Side-chain changes in a minibinder against a 4-vinyl reductase domain protein

A phenylalanine beside a glycine turn marks this site on the 4-vinyl reductase 4VR domain-containing protein from Aquificales. The adjoining helices supply leucines, a second phenylalanine and several lysines.

Target sequence: MKDQEVLSRVRIFLREEGVIVPKGPIKEFYSQLMKLSGFGIGGLLVFSGKKAGKMAGTYIKSIVGDENPSVEKVADYVSAFLEETGICKVENYELSDSQIIFKVKDSIFAQDVDNKKPVCMPLSGALAGVFEEVTKKEWDCREIECQAQGKERCIFEIKLKH

Starting binder, 87 residues: NEFDALSAKVDEVFDYNIGQVREAGKNGDKDLIKLEKMLKMLKKNMKKMVKKQKKKKDKEKGLKKATSLLLLLTMLLKFIIALLNAN

Predicted structure:
Amino acid sequence: MKDQEVLSRVRIFLREEGVIVPKGPIKEFYSQLMKLSGFGIGGLLVFSGKKAGKMAGTYIKSIVGDENPSVEKVADYVSAFLEETGICKVENYELSDSQIIFKVKDSIFAQDVDNKKPVCMPLSGALAGVFEEVTKKEWDCREIECQAQGKERCIFEIKLKH
Amino acid sequence: NEFDALSAKVDEVFDYNIGQVREAGKNGDKDLIKLEKMLKMLKKNMKKMVKKQKKKKDKEKGLKKATSLLLLLTMLLKFIIALLNAN
Repeated sequence: MKDQEVLSRVRIFLREEGVIVPKGPIKEFYSQLMKLSGFGIGGLLVFSGKKAGKMAGTYIKSIVGDENPSVEKVADYVSAFLEETGICKVENYELSDSQIIFKVKDSIFAQDVDNKKPVCMPLSGALAGVFEEVTKKEWDCREIECQAQGKERCIFEIKLKH
Repeated sequence: NEFDALSAKVDEVFDYNIGQVREAGKNGDKDLIKLEKMLKMLKKNMKKMVKKQKKKKDKEKGLKKATSLLLLLTMLLKFIIALLNAN
């Protein structure tokens, strides 16, 4: 669920601290990177995403003014960040005891790629990274369905490790 | 020959970046240790690909493909190292 105040705060942050780039070049670059998928770059892409996600967690804590925001509040800000940056459209998220599900469409990582396996490794890393940063616990994120496979949406399963 | 030179270039690019990651991870950071292992695996896969192209009939096409992939990998490695230095 998108709160208008959350969206407004995220927009202000992005206008002050972000840059605007066209999606086309980014999608083309990622499509070229997927030609390397057989060389084992998936882990590098997850690692890179995780670094970015931890930075986003720092931004969210700063915007909220709370070092320990609730998981629900974090998920709302993550959703706003993804939408306002244009990375993907967040349809919903689901919270449970040790698991978070994000259901998204139009991921810039999946739109120009056809693959048998999920391809949104940077987003998987970022989701794990943001929740690790704000909860101070380890999380794993796995993309279980991806539009690059021909699925209707991308589904990310974020599970608490220990 | 040109494939041997390209294989040496793969060594140069990867060994430099592996060294950077190894130094950054020398204090036992598990994520950096994993990153070093991933870079070693990627180097191995790239060298295998160069050898595979060397065996193909169309040498010029194979060389162009391998060179383009090395360029793309070099750019990716530069981004990874930049992320490590962004504290």

The binder meets the site with its second and third helices. All structures and outcomes here are computed, and none is measured. Each candidate is made from the parent, the best design so far, and changed positions always belong to the binder.

The first candidate changes L to F at position 39, in helix 2 against target L44. With this change, predicted affinity holds about steady, and the parent stays. The ring keeps that contact, so the extra bulk seems merely tolerated.

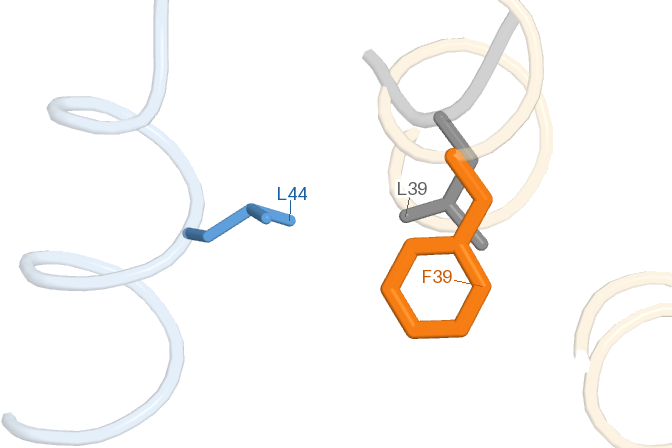
L to F at position 39 beside target L44, with the old side chain gray, the new one orange and target residues blue. These views use one predicted model apiece and draw its polar contacts as dashes; the text counts only contacts that most of the models share.

Next come M to E at position 49 in helix 2 and L to Q at position 69 in helix 3. Both old residues touch target F39, and the leucine also meets target L36. The model suggests much higher affinity, and this becomes the parent. Those contacts persist, while binder M46 reaches target F39 and binder M75 reaches target F29. Polar tips may suit a partly exposed rim, though neither change can be credited alone.

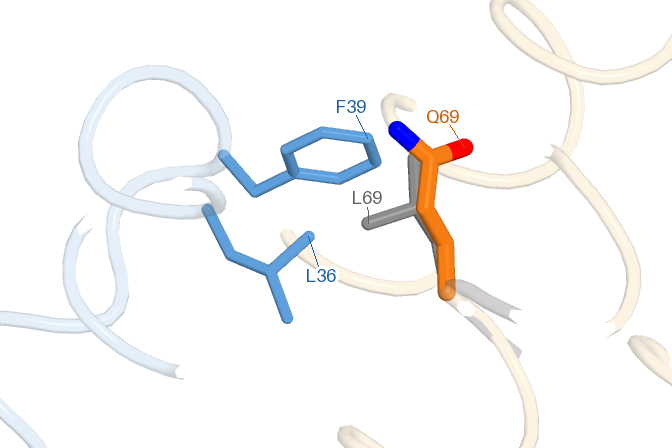
L to Q at position 69, with target L36 and F39.

Another candidate pairs E to L at position 49, on target F39, with L to F at position 73, on target L36. It should bind far less avidly than the parent and is dropped. The model cannot place it reliably, so no contacts explain the loss.

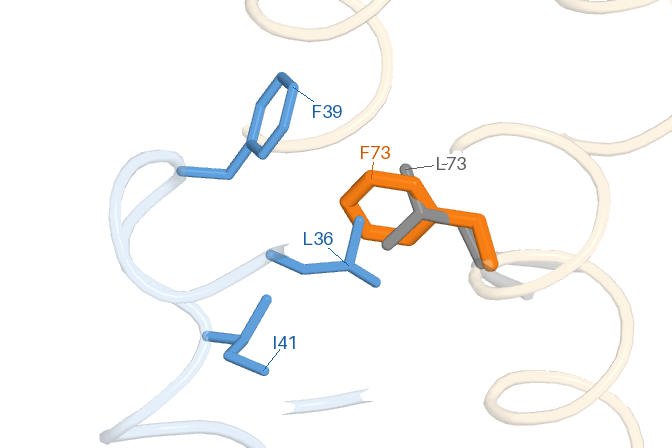
L to F at position 73, with target L36, F39 and I41.

In helix 3, Q to D at position 69 accompanies I to Y at position 80. The glutamine touches target L36 and F39, the isoleucine target L44. The predicted verdict is a badly impaired binder. The tyrosine hydrogen-bonds to target S48 and the nearby backbone, but the aspartate loses target L36, and other helix 3 contacts disappear. The new bonds apparently cannot repay the lost packing.

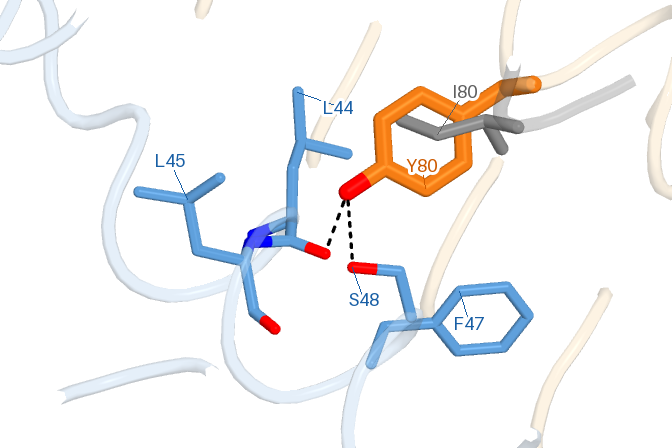
I to Y at position 80, with target L44, L45, F47 and S48.

L to V at position 42 shortens a helix 2 residue lying against target F39, I41 and L44. The change greatly increases computed affinity and is carried forward. Valine retains target I41 and L44, while binder L73 gains target F39 and binder L76 gains target L45. A smaller side chain probably lets the helices settle closer.

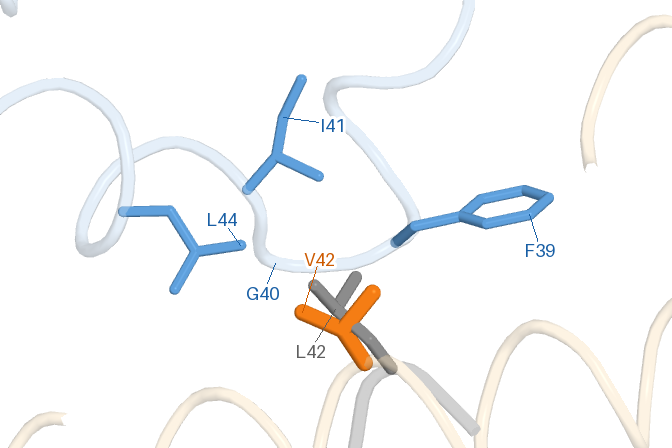
L to V at position 42, with target F39, G40, I41 and L44.

The next changes are M to I at position 46, on target F39, and I to T at position 80, on target L44 and F47. Think of these as a large predicted downgrade. Position 46 keeps its partner. Threonine trades target L44 for a hydrogen bond to target S48, and binder L84 loses target F47, suggesting that hydrophobic coverage matters more here.

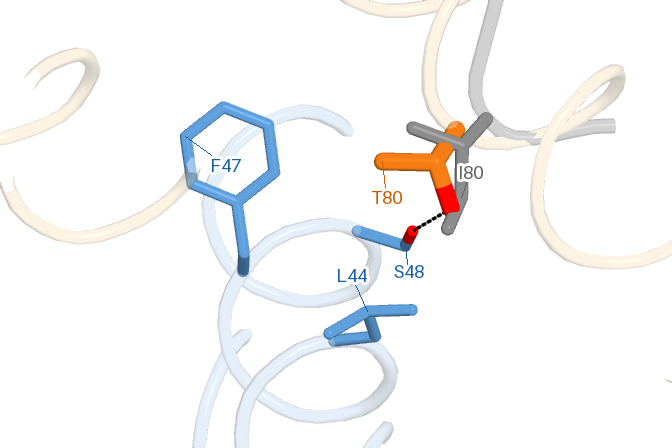
I to T at position 80, with target L44, F47 and S48.

Q to F at position 69 replaces a residue now touching only target L36. With the ring introduced, modelled affinity hardly moves, and glutamine stays. The ring reaches target F39 as binder L73 lets go of it, perhaps an even exchange.

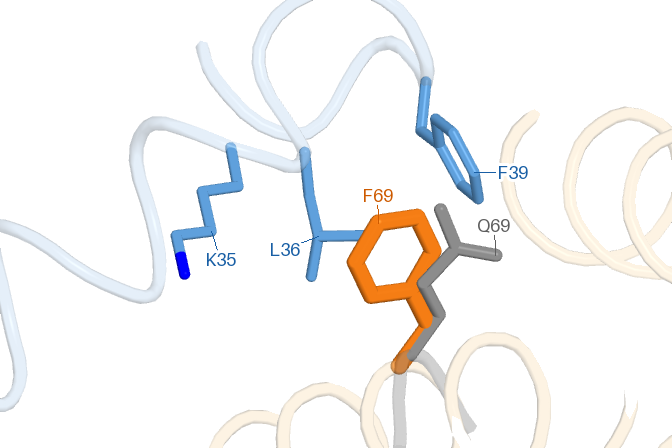
Q to F at position 69, with target K35, L36 and F39.

L to M at position 35 comes with I to Q at position 80. Both old residues rest on target F47, the isoleucine also on target L44. The model puts affinity below the parent's. Methionine only grazes target L44, while glutamine hydrogen-bonds to that residue's backbone and to target S48. Both positions lose target F47, as does binder L84, which is the likely cost.

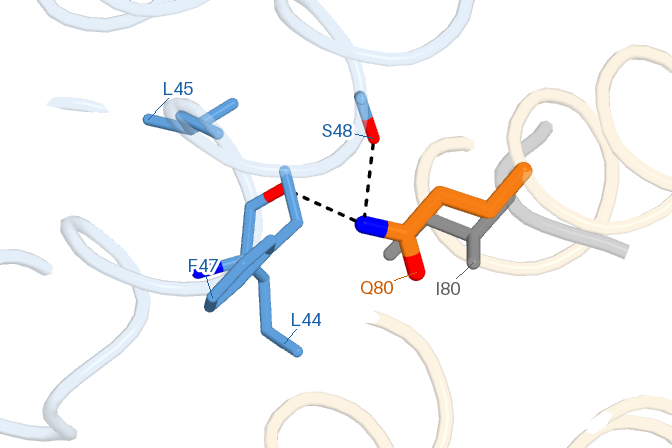
I to Q at position 80, with target L44, L45, F47 and S48.

Now take M to D at position 38, over target G43 and L44, with L to I at position 84, on target F47. This candidate should bind more avidly, and it becomes the parent. The aspartate scarcely reaches the target, and the isoleucine keeps its partner. Binder K30 gains a salt bridge to target E138, and binder D31 settles against target F47 and K50. A small repositioning may explain the gain, but either change could be responsible.

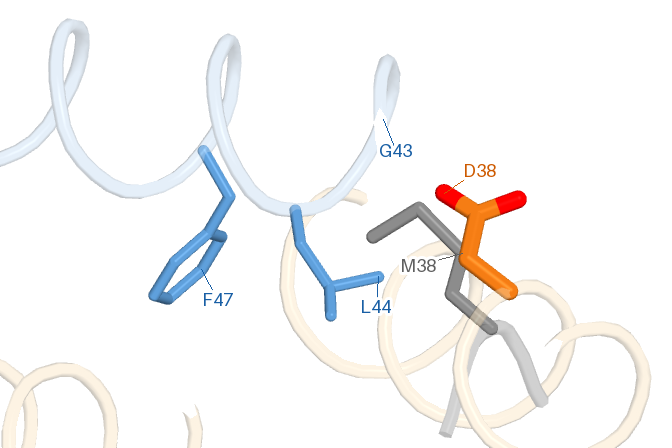
M to D at position 38, with target G43, L44 and F47.

D to L at position 31 is paired with E to Y at position 49. The aspartate forms salt bridges with target K50 and K54, though it lies near the like-charged target E132, and the glutamate touches target F39. The computed verdict is an impaired binder. Both replacements still pack, but leucine cannot pair with the lysines, a plausible cause.

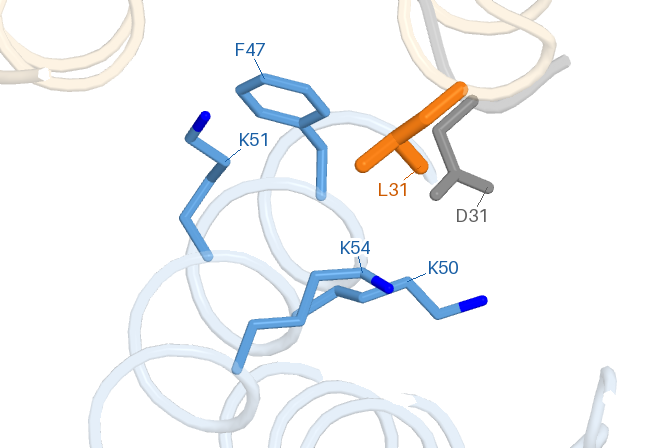
D to L at position 31, with target F47, K50, K51 and K54.

I to F at position 84 enlarges a residue resting on target F47. The change decreases predicted affinity, so isoleucine stays. The ring still touches the same partner, and the contacts leave the loss unexplained.

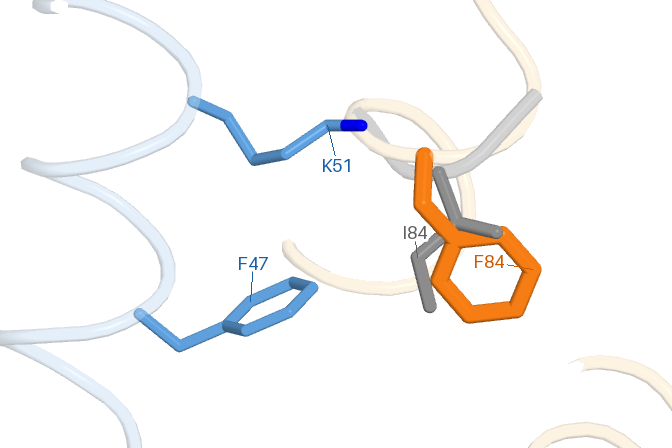
I to F at position 84, with target F47 and K51.

Q to M at position 69, on target L36 and F39, is combined with I to T at position 80, on target L44 and F47. Consider this an expected downgrade to binding. Methionine keeps both partners, while threonine again swaps target L44 for a bond to target S48. That exchange may be the cost, along with a lost salt bridge between binder D31 and target K54.

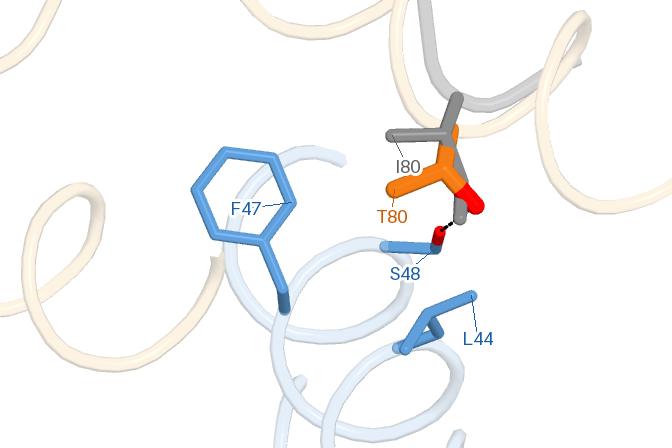
I to T at position 80, with target L44, F47 and S48.

N to K at position 45 alters a helix 2 residue that touches target F39 and hydrogen-bonds to its backbone. With lysine in place, predicted affinity stays about level, and the parent is retained. The packing survives without the bond, which therefore seems dispensable.

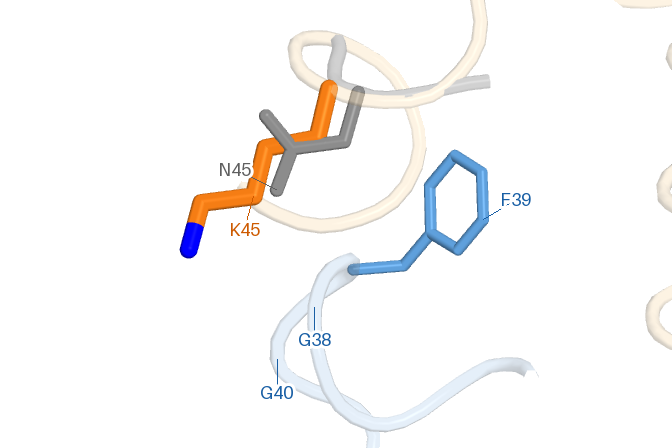
N to K at position 45, with target G38, F39 and G40.

N to L at position 45 replaces the same asparagine, alongside M to I at position 75, which only brushes target F29. The model leaves affinity roughly where it was, and neither change is kept. Isoleucine remains peripheral, and leucine lies on target F39, again suggesting that packing suffices.

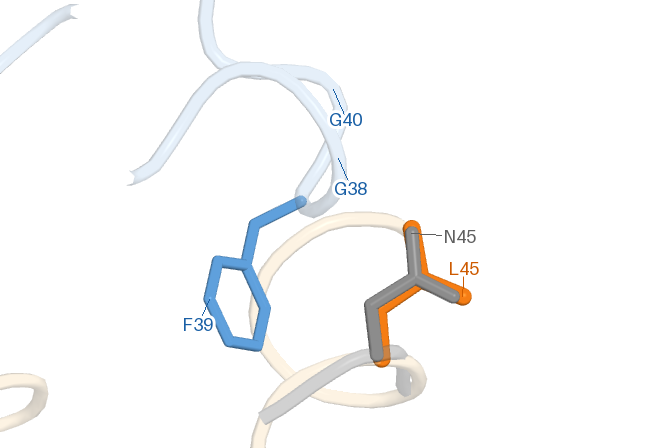
N to L at position 45, with target G38, F39 and G40.

L to V at position 72 trims a helix 3 residue spanning target F29, Q32, L33 and L36. This candidate should bind much as the parent does and is not adopted. Valine keeps only the latter two, but binder M75 and L76 reach target F29 and L33 respectively, perhaps compensating.

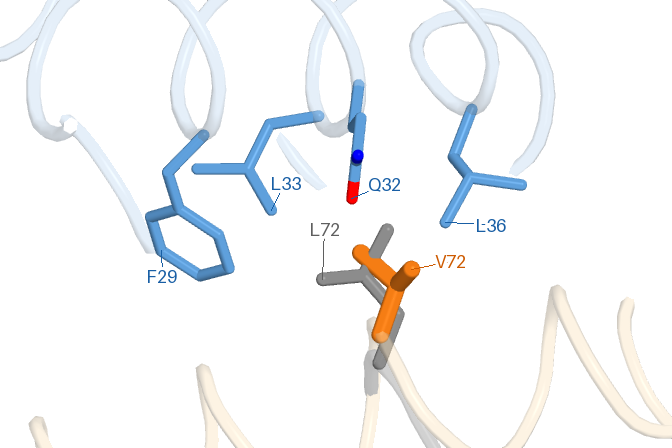
L to V at position 72, with target F29, Q32, L33 and L36.

D to V at position 31 replaces the partner of target K50 and K54, together with E to M at position 49, on target F39. The verdict is a weaker predicted binder. Methionine keeps its contact, but valine touches only target F47, and binder K30 loses target E138. Missing salt bridges probably contribute, although the two changes are not separated.

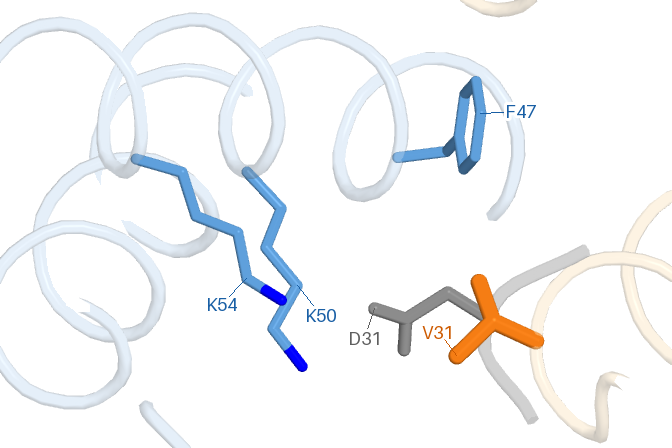
D to V at position 31, with target F47, K50 and K54.

The best design overall carries D38, V42, E49, Q69 and I84, and is predicted to bind far better than the start.

Its sequence: NEFDALSAKVDEVFDYNIGQVREAGKNGDKDLIKLEKDLKMVKKNMKKEVKKQKKKKDKEKGLKKATSQLLLLTMLLKFIIALINAN

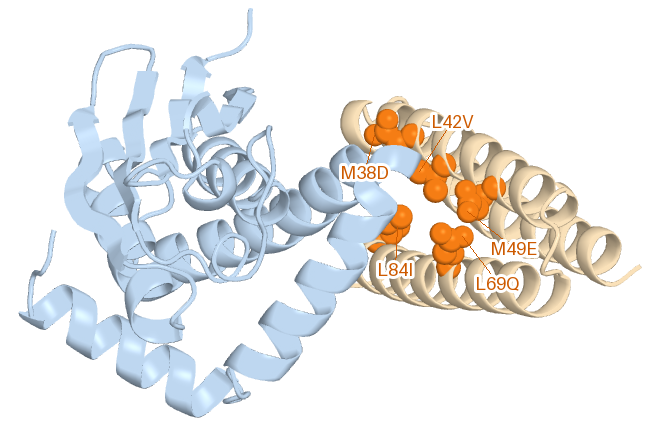
The final complex, with the target pale blue, the binder pale orange and side chains that differ from the start as orange spheres.

The predictions favor a hydrophobic center with polar edges. Binder positions 32, 35, 39, 76, 80 and 84 cover target L44 and F47 with aliphatic side chains, while 72 and 73 cover target L36. The clearest single preference is for compact valine over leucine at 42, beside the target's glycine turn. Paired changes lend less certain support to glutamate at 49 against target F39, aspartate at 38, and aspartate at 31 facing target K50 and K54, with lysine at 30 reaching target E138.

Positions 39, 45, 69 and 72 tolerate some variety. The predictions disfavor phenylalanine at 84, and possibly at 73. They also argue against trading isoleucine at 80 for a hydrogen bond to target S48, since every candidate that does so fares worse, though always with a second change present.